# Fitting a nanobody to an OmpA-like domain-containing protein

The site on this OmpA-like domain-containing protein, from an Acidobacteriota bacterium, poses a mixed chemical problem. Acids, amides and an arginine line a helical surface, while neighboring strands and loops expose prolines and other nonpolar groups. A binder must cover the oily parts while compensating polar groups for the water they lose.

Target sequence: MENIKLTIATLCIILIWAGHSFAQNPPKFDEFGDVNCEDEMARLDNLAVQLQTDPGTVGHIIVYGGRFGRRGEARARASRIKTYLVKTRGVDASRILTIDGGYRENLAVEIWMWPRSVGVPKASPTVELKDVRFKKGKIKKRDYYHCGEMY

Starting nanobody: QVQLVESGGGVVQPGRSLRLSCAASGSGSYIYNMGWYRQAPGKQRELVASIKIFSGKTNYADSVKGRFTISRDNSKNTMYLQMNSLKPEDTAVYYCYAEALPMGSPYPGETYEYWGQGTQVTVSS

Structure prediction before any mutation:
């Protein structure tokens, strides 16, 4: 009798969890390279709208530096993206998290929009740091930290 | 363009179950909300169930709560409606529905609606 009760309770718990479980992670929201500023802002506008209409989700911005890019370009892009979403579009800062993606052949941005309960997406670099050949010269704050002059 | 194809409709007796499927295909847009609407003869089309793609949150009409379950399989880009304990009042044409944003440089708030051709569900003794 006790084994029967445990088996029934276990089956009910499994069915409840299976019926409630999220079968897979949400799909990637967007992915783009070093697009022009107007294109970047339009894609970020889509994210801002969907974050507003789907509360409880977090926008994860993974930024990858390029194999032949400038040192710091990915961090600058992540900062520019977060600043636009928070300051210009009014998204709560706690709902935009940036992730250092490491390196790819070219600068890239991945956007994932996940419920808080799902966790944090993993980066998928394709170039190891030892194989990166940074360009000489400093990043220009105007061009890398801002999207101000593109019309 | 997004294309939606329903399947799984049919004729069943009251108390039985059916499972509807909606396969989504196409490119140039990304779907953020999917659902099922139904329309019985002489009635207006009504929402049955919906699911938000990114949060997984579901919404159900009161008339189907506890009997119908919406789900999706993102790897197959397919949405399902499990319909249990079917009643004659559930008899209708069921339409798959999706809302999408264009990829690339869309204006904020611009959305597209997509509809399937519908599948008949008939519940009769």
């Amino acid at each position: 009798m006790e084994n029967i009760k445990l088996t029934i309770a276990t089956l009910c718990i499994i069915l409840i969890w299976a019926g409630h479980s999220f079968a897979q992670n949400p799909p990637k929201f967007d992915e783009f390279g070093d697009v022009n500023c107007e294109d970047e802002m339009a894609r970020l506008d889509n994210l801002a709208v969907q974050l507003q209409t789907d509360p409880g989700t977090v926008g994860h911005i993974i930024v990858y530096g390029g194999r032949f890019g400038r040192r710091g370009e990915a961090r600058a892009r992540a900062s520019r993206i977060k600043t636009y979403l928070v300051k210009t579009r009014g998204v709560d800062a706690s709902r935009i998290l940036t992730i250092d993606g490491g390196y790819r052949e070219n600068l890239a941005v991945e956007i994932w929009m996940w419920p808080r309960s799902v966790g944090v997406p993993k980066a998928s670099p394709t170039v190891e740091l030892k194989d990166v050949r940074f360009k000489k010269g400093k990043i220009k704050k105007r061009d890398y930290y801002h999207c101000g002059e593109m019309y | 363009q997004v294309q939606l194809v329903e399947s799984g409709g049919g004729v069943v007796q009251p108390g039985r179950s059916l499972r509807l499927s909606c396969a989504a295909s196409g490119s140039g847009s990304y779907i953020y909300n999917m659902g099922w609407y139904r329309q019985a003869p002489g009635k207006q089309r009504e929402l049955v169930a919906s699911i938000k793609i990114f949060s997984g949150k579901t919404n159900y009409a009161d008339s189907v709560k506890g009997r119908f379950t919406i789900s999706r399989d993102n790897s197959k880009n397919t949405m399902y409606l499990q319909m249990n304990s079917l009643k004659p009042e559930d008899t209708a044409v069921y339409y798959c529905y999706a809302e999408a944003l264009p990829m690339g440089s869309p204006y904020p708030g611009e959305t597209y609606e997509y509809w399937g051709q519908g599948t008949q569900v008939t519940v009769s003794s």

Every structure and outcome here comes from a prediction of the interface, and none from a binding measurement. Numbering is sequential along each chain, without an antibody scheme. Swaps are always in the binder, and the residues they contact are the target's. Each step starts from the parent, the best design so far.

## Step 1

CDR3 takes serine in place of Pro102 and glutamine in place of Pro106. The prolines graze target Asn46 and Ala42, respectively. The variant is inferior by the score, and the parent stays. No reliable pose emerges. Such light contacts explain little, though removing both prolines may loosen the loop.

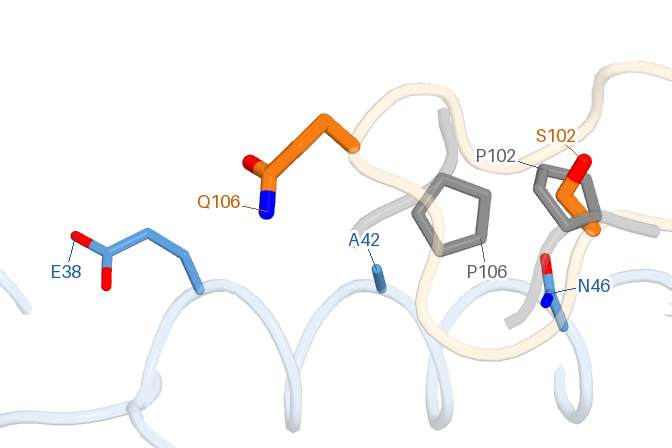
Ser102 and Gln106 (orange) replace prolines (gray), with target Glu38, Ala42 and Asn46 in blue. The close-ups each come from a single predicted structure, whose polar contacts are dashed; some don't hold up in repeat predictions, and the text doesn't count them.

## Step 2

CDR2 takes threonine in place of Ile53, which rests on target Pro27, and asparagine in place of Ser55, which hydrogen-bonds to Asp54. The calculation strongly disfavors the pair and cannot place the binder with confidence. A polar threonine may suit the proline ring poorly, but either swap could be responsible.

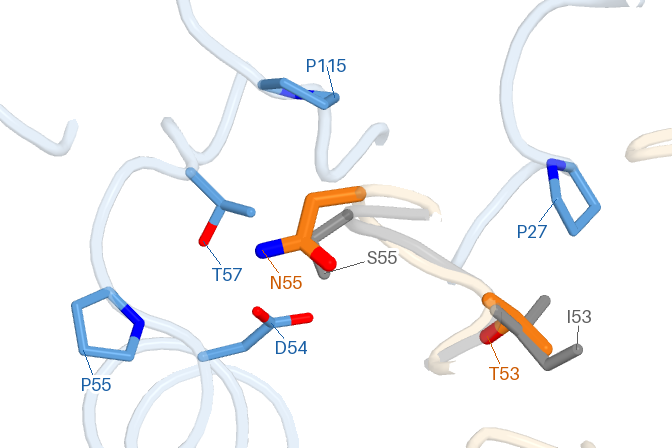
Thr53 and Asn55 are overlaid on the parent's pose, with target Pro27 and Asp54.

## Step 3

The swaps are alanine in place of Tyr32 in CDR1 and tryptophan in place of Tyr107 in CDR3. Tyr32 lies against target Gln50, while Tyr107 brushes Asn46. By the score, this design is inferior. Its placement is uncertain; one possible cost is that alanine is too short to cover Gln50.

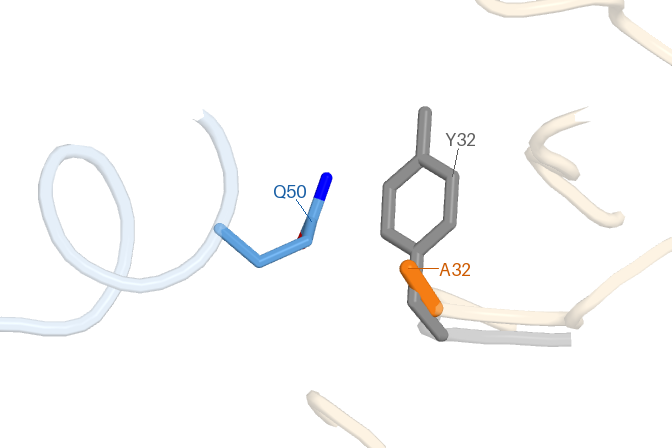
Alanine replaces Tyr32, shown with target Gln50.

## Step 4

CDR2 receives tyrosine in place of Phe54 and lysine in place of Ser55. Phe54 nestles against target Pro27, Phe29 and Met113, and Ser55 bonds to Asp54. The result is far inferior by the score, with no dependable pose. An added hydroxyl may suit that nonpolar patch poorly, or lysine may not fit where serine does.

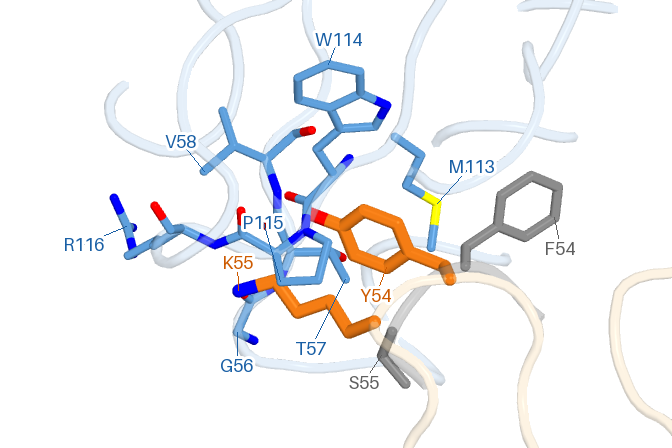
Tyr54 and Lys55 are overlaid on the parent's pose, with target Thr57, Met113 and Pro115.

## Step 5

This step puts leucine in place of Phe54, phenylalanine in place of Gly56 and serine in place of Leu101. Phe54 covers the nonpolar patch, Gly56 has no steady partner, and Leu101 in CDR3 leans on target Asn46 and Gln50. The set is strongly disfavored by the calculation. No trustworthy pose results, plausibly because packing shrinks in both loops, although losing glycine could also strain CDR2.

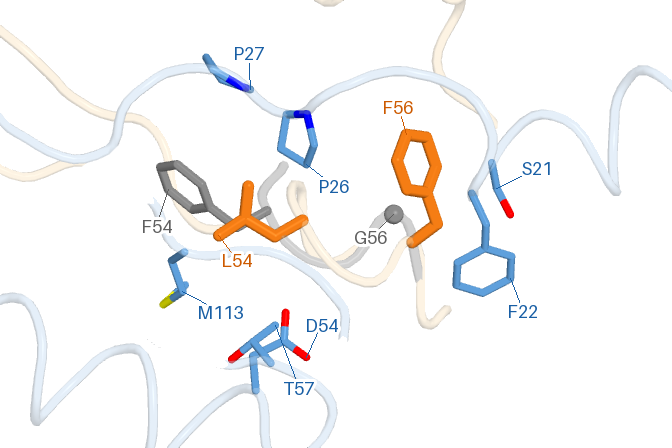
Leu54 and Phe56 appear with target Pro27, Asp54 and Met113.

## Step 6

The binder takes phenylalanine in place of Tyr32, which meets target Gln50, and serine in place of Gly104, which skims Asp39 and Arg43. The score is essentially unchanged, so the starting design remains the parent. The pose shifts, but Phe32 still covers Gln50 and Ser104 grazes Asp39. The tyrosine hydroxyl appears dispensable.

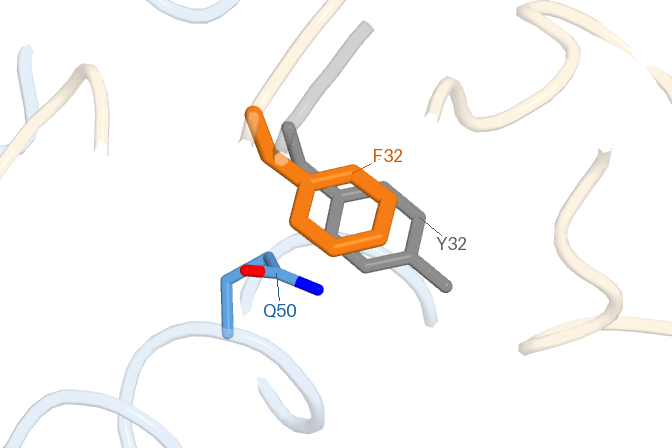
Phenylalanine replaces Tyr32, shown with target Gln50.

## Step 7

Threonine in place of Ile53 now accompanies serine in place of Pro102. The old residues rest on target Pro27 and brush Asn46, respectively. This combination is far inferior by the score, and its pose is unresolved. Both Thr53 variants fall steeply, suggesting a need for nonpolar contact with Pro27, though neither isolates that swap.

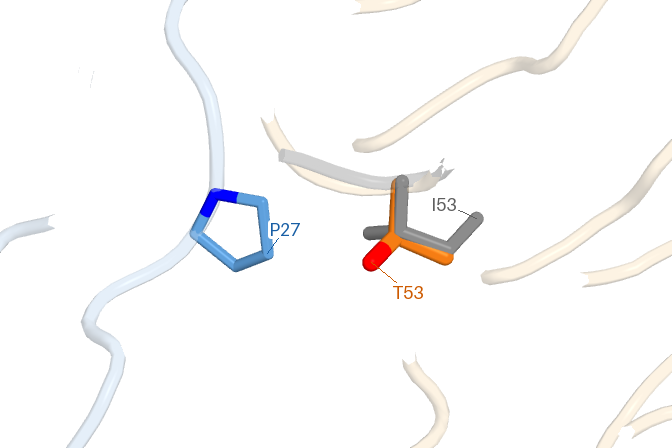
Thr53 is overlaid on the parent's pose, with target Pro27.

## Step 8

CDR3 receives arginine in place of Met103 and lysine in place of Gly104. Met103 only just reaches target Asp30, and Gly104 skims Asp39 and Arg43. The calculation favors the pair, and both carry forward.

Arg103 forms a salt bridge with Asp30, although it also approaches the like charge of target Arg43. Lys104 touches Asp39 and Arg43 only lightly. The new charge pair is the likeliest benefit, but the swaps are not separated.

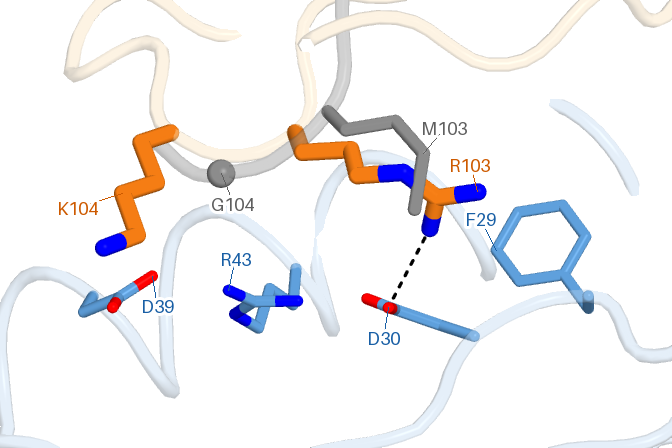
Arg103 and Lys104 appear with target Asp30, Asp39 and Arg43.

## Step 9

The only swap is arginine in place of Lys52 in CDR2. In this parent, the lysine forms a salt bridge with target Asp54 and hydrogen-bonds to the backbone of Thr53. The variant is superior by the score and becomes the parent.

Arg52 keeps the salt bridge, lies against Thr53 and Asp54, and hydrogen-bonds to Gln50. Its broad, flat guanidinium group probably engages more of this polar surface than lysine's compact amine can.

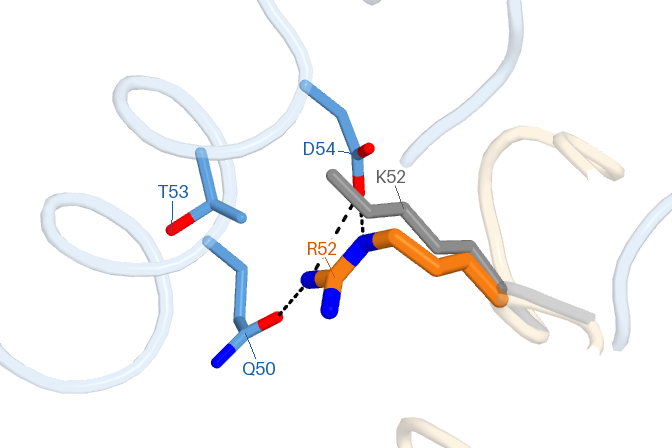
Arginine replaces Lys52, shown with target Gln50, Thr53 and Asp54.

## Step 10

Lysine in place of Arg52 comes with glutamine in place of Ser105. Arg52 engages target Gln50, Thr53 and Asp54, while Ser105 grazes Ala42. The calculation disfavors this design. Lys52 bonds only to the Thr53 backbone, Gln105 finds no steady partner, and binder Ser55 loses its packing against Asp54. This fits a preference for arginine, though Gln105 may contribute.

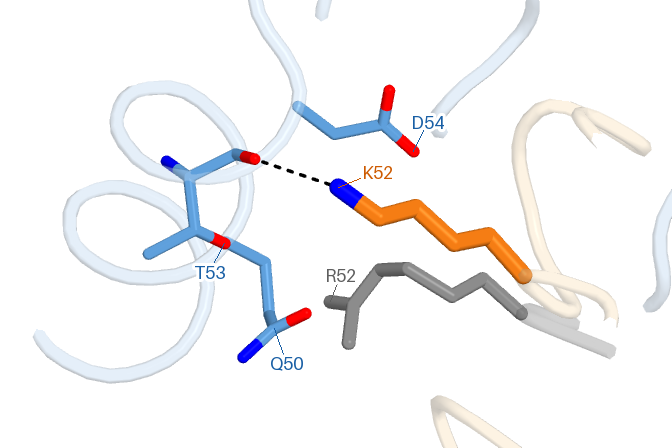
Lysine replaces Arg52, shown with target Gln50, Thr53 and Asp54.

## Step 11

The swaps are leucine in place of Phe54, on the target's nonpolar patch, and phenylalanine in place of Pro108, which sits against Asp45 on the helix. By the score, the variant is far inferior. It has no credible pose. As in step 5, leucine may fill the patch less well than a flat ring, but Phe108 is also a suspect here.

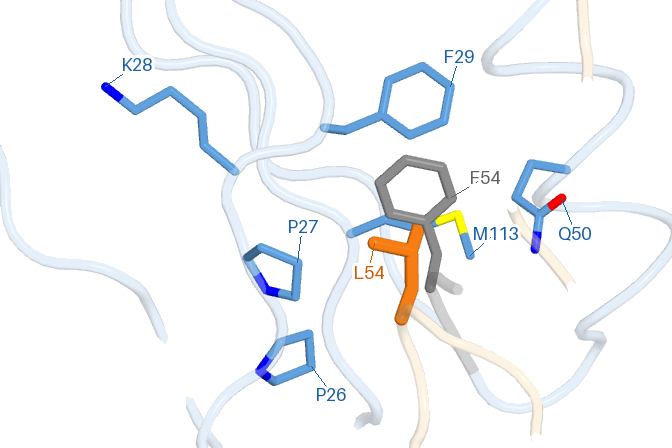
Leucine replaces Phe54, shown with target Pro27, Phe29 and Met113.

## Step 12

This step puts valine in place of Tyr32, alanine in place of Ser55 and arginine in place of Leu101. Tyr32 and Leu101 share target Gln50, Leu101 also meets Asn46, and Ser55 bonds to Asp54. The trio is disfavored by the calculation.

In a shifted pose, Val32 still touches Gln50, Arg101 hydrogen-bonds to it, and binder Arg103 gains a backbone hydrogen bond with Asn46. However, Ala55 touches Asp54 without bonding, and binder Arg52 loses its Gln50 bond and its packing against Thr53 and Asp54. The CDR2 losses seem to outweigh the gains.

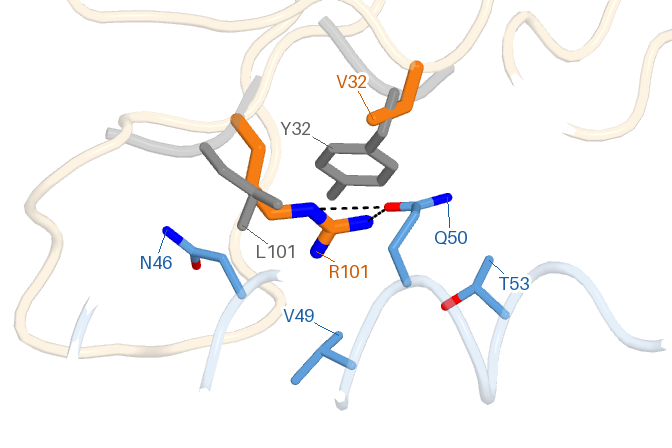
Arg101 and Val32 appear with target Asn46, Val49 and Gln50.

## Step 13

The binder takes phenylalanine in place of Tyr32, valine in place of Ile53 and glutamate in place of Pro106. The old residues contact target Gln50, Pro27 and, faintly, Glu38, respectively. The calculation rates the variant about level with the parent, which stays.

Phe32 and Val53 preserve their packing, Glu106 has no lasting contact, and binder Tyr30 loses touch with target Phe29. Valine resembles threonine in shape, so its tolerance suggests that polarity is the trouble with Thr53.

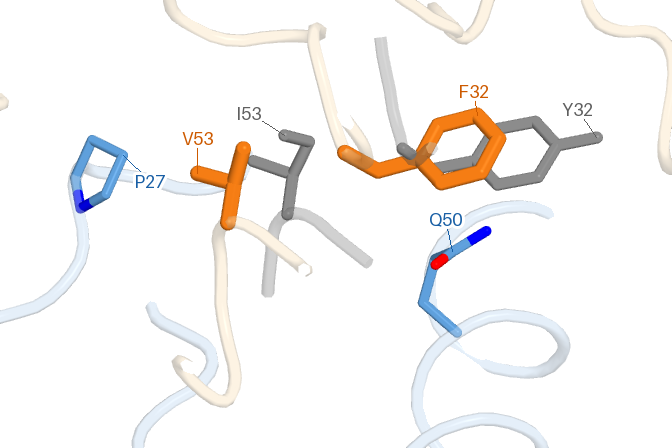
Val53 and Phe32 appear with target Pro27 and Gln50.

## Step 14

Tryptophan in place of Tyr32 joins glutamate in place of Arg52. Both old residues contact target Gln50, and Arg52 also meets Thr53 and pairs with Asp54. The calculation strongly disfavors the result and leaves its pose in doubt. Glutamate would be expected to repel Asp54, and tryptophan's bulk may add to the cost.

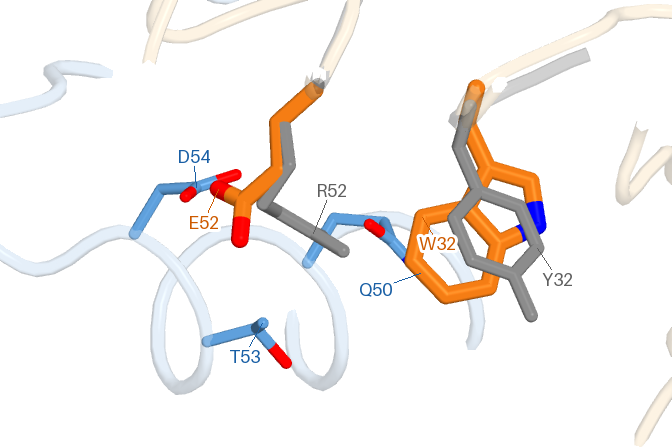
Glu52 and Trp32 are overlaid on the parent's pose, with target Gln50, Thr53 and Asp54.

## Step 15

The swaps are isoleucine in place of Tyr30, histidine in place of Tyr32 and phenylalanine in place of Pro108. The old residues lie against target Phe29, Gln50 and Asp45, respectively. This design is superior by the score, and all three swaps carry forward.

Ile30 covers Phe29 and Asp30, His32 adds a hydrogen bond to its packing against Gln50, and Phe108 spreads over Asp45, Val49 and Arg89. Binder Arg52 loses its Thr53 contact. Broader packing and the new bond may all help. Phe108's presence here also points toward Leu54 as the liability in step 11.

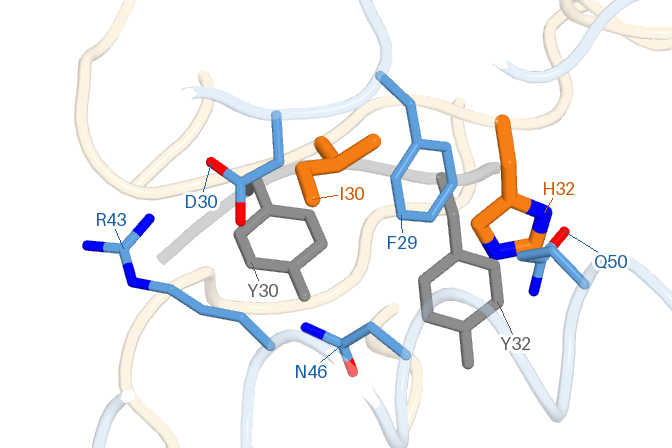
Ile30 and His32 appear with target Phe29, Asp30 and Gln50.

## Step 16

This step puts leucine in place of Ile53, glutamate in place of Phe54 and asparagine in place of Gly109. The first two cover the target's nonpolar patch, while Gly109 brushes Asn46 and Val49. The set is far inferior by the score and yields no reliable placement. Burying a carboxylate against nonpolar groups is a likely penalty, though the other swaps may share the blame.

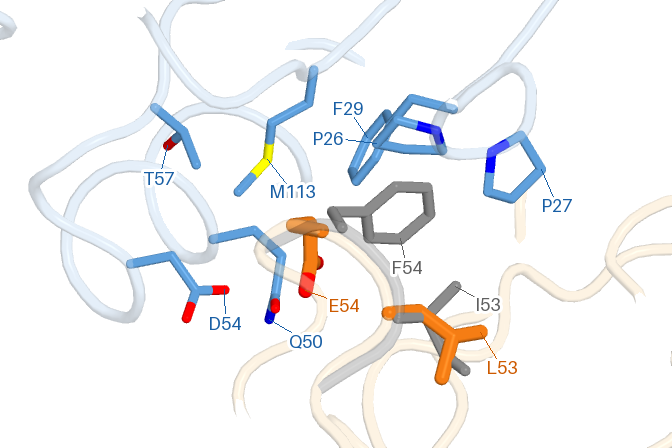
Glu54 and Leu53 are overlaid on the parent's pose, with target Pro27, Phe29 and Met113.

## Step 17

CDR3 takes asparagine in place of Pro102 and glycine in place of Lys104. In this parent, Pro102 makes a backbone hydrogen bond with target Asn46, and Lys104 rests on Asp39 near the positive Arg43. The calculation favors the pair, and both are kept.

Asn102 retains the backbone bond, while Gly104 skims Asp39, Ala42 and Arg43. Binder Arg103 gains packing against Asp30 and Arg43, and binder Ser105 against Glu38. Removing lysine may ease repulsion and let the loop settle, though asparagine could also reshape it.

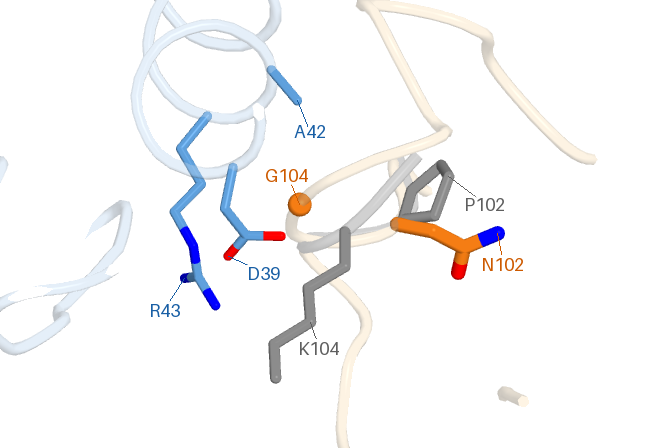
Gly104 and Asn102 appear with target Asp39, Ala42 and Arg43.

## What this target wants from a binder

The design from step 17 is the best overall, far superior to the start by the score, with a confidently predicted interface. It carries Ile30, His32, Arg52, Asn102, Arg103 and Phe108.

Final sequence: QVQLVESGGGVVQPGRSLRLSCAASGSGSIIHNMGWYRQAPGKQRELVASIRIFSGKTNYADSVKGRFTISRDNSKNTMYLQMNSLKPEDTAVYYCYAEALNRGSPYFGETYEYWGQGTQVTVSS

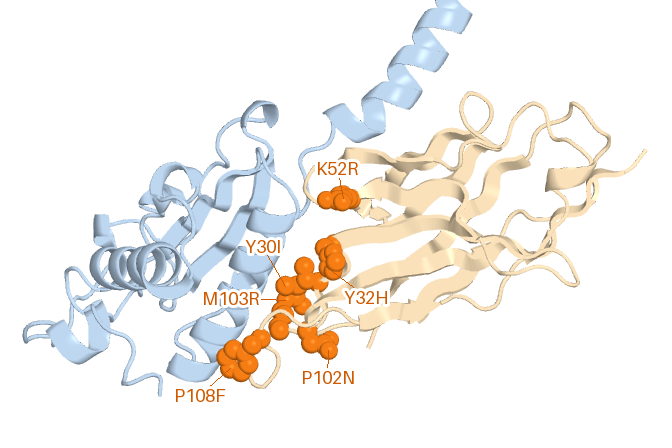
The final complex shows the target in pale blue, the binder in pale orange and the changed side chains as orange spheres.

The predictions favor a nonpolar CDR2 anchor: isoleucine or valine at binder position 53 against target Pro27, and Phe54 against Pro27, Phe29 and Met113. Alongside it, they favor Arg52 and the small hydroxyl of Ser55, both engaging target Asp54. Only Arg52 has its benefit isolated; the other preferences are inferred from combined swaps.

In CDR1, the favored design sets Ile30 against target Phe29 and Asp30, and offers Gln50 a modest ring that can hydrogen-bond, His32. In CDR3, Arg103 pairs with target Asp30, Leu101 covers Phe29, Asn46 and Gln50, and Phe108 now lies over Met41, Ala42 and Asp45. Binder Asn102 and Gly109 make backbone hydrogen bonds with Asn46.

The calculations argue against replacing the binder's Phe54, Ser55 or Leu101, making position 53 polar, or putting an acid at 52. Positive charge appears most useful where it meets a target carboxylate directly, while position 104, near target Arg43, seems best left small.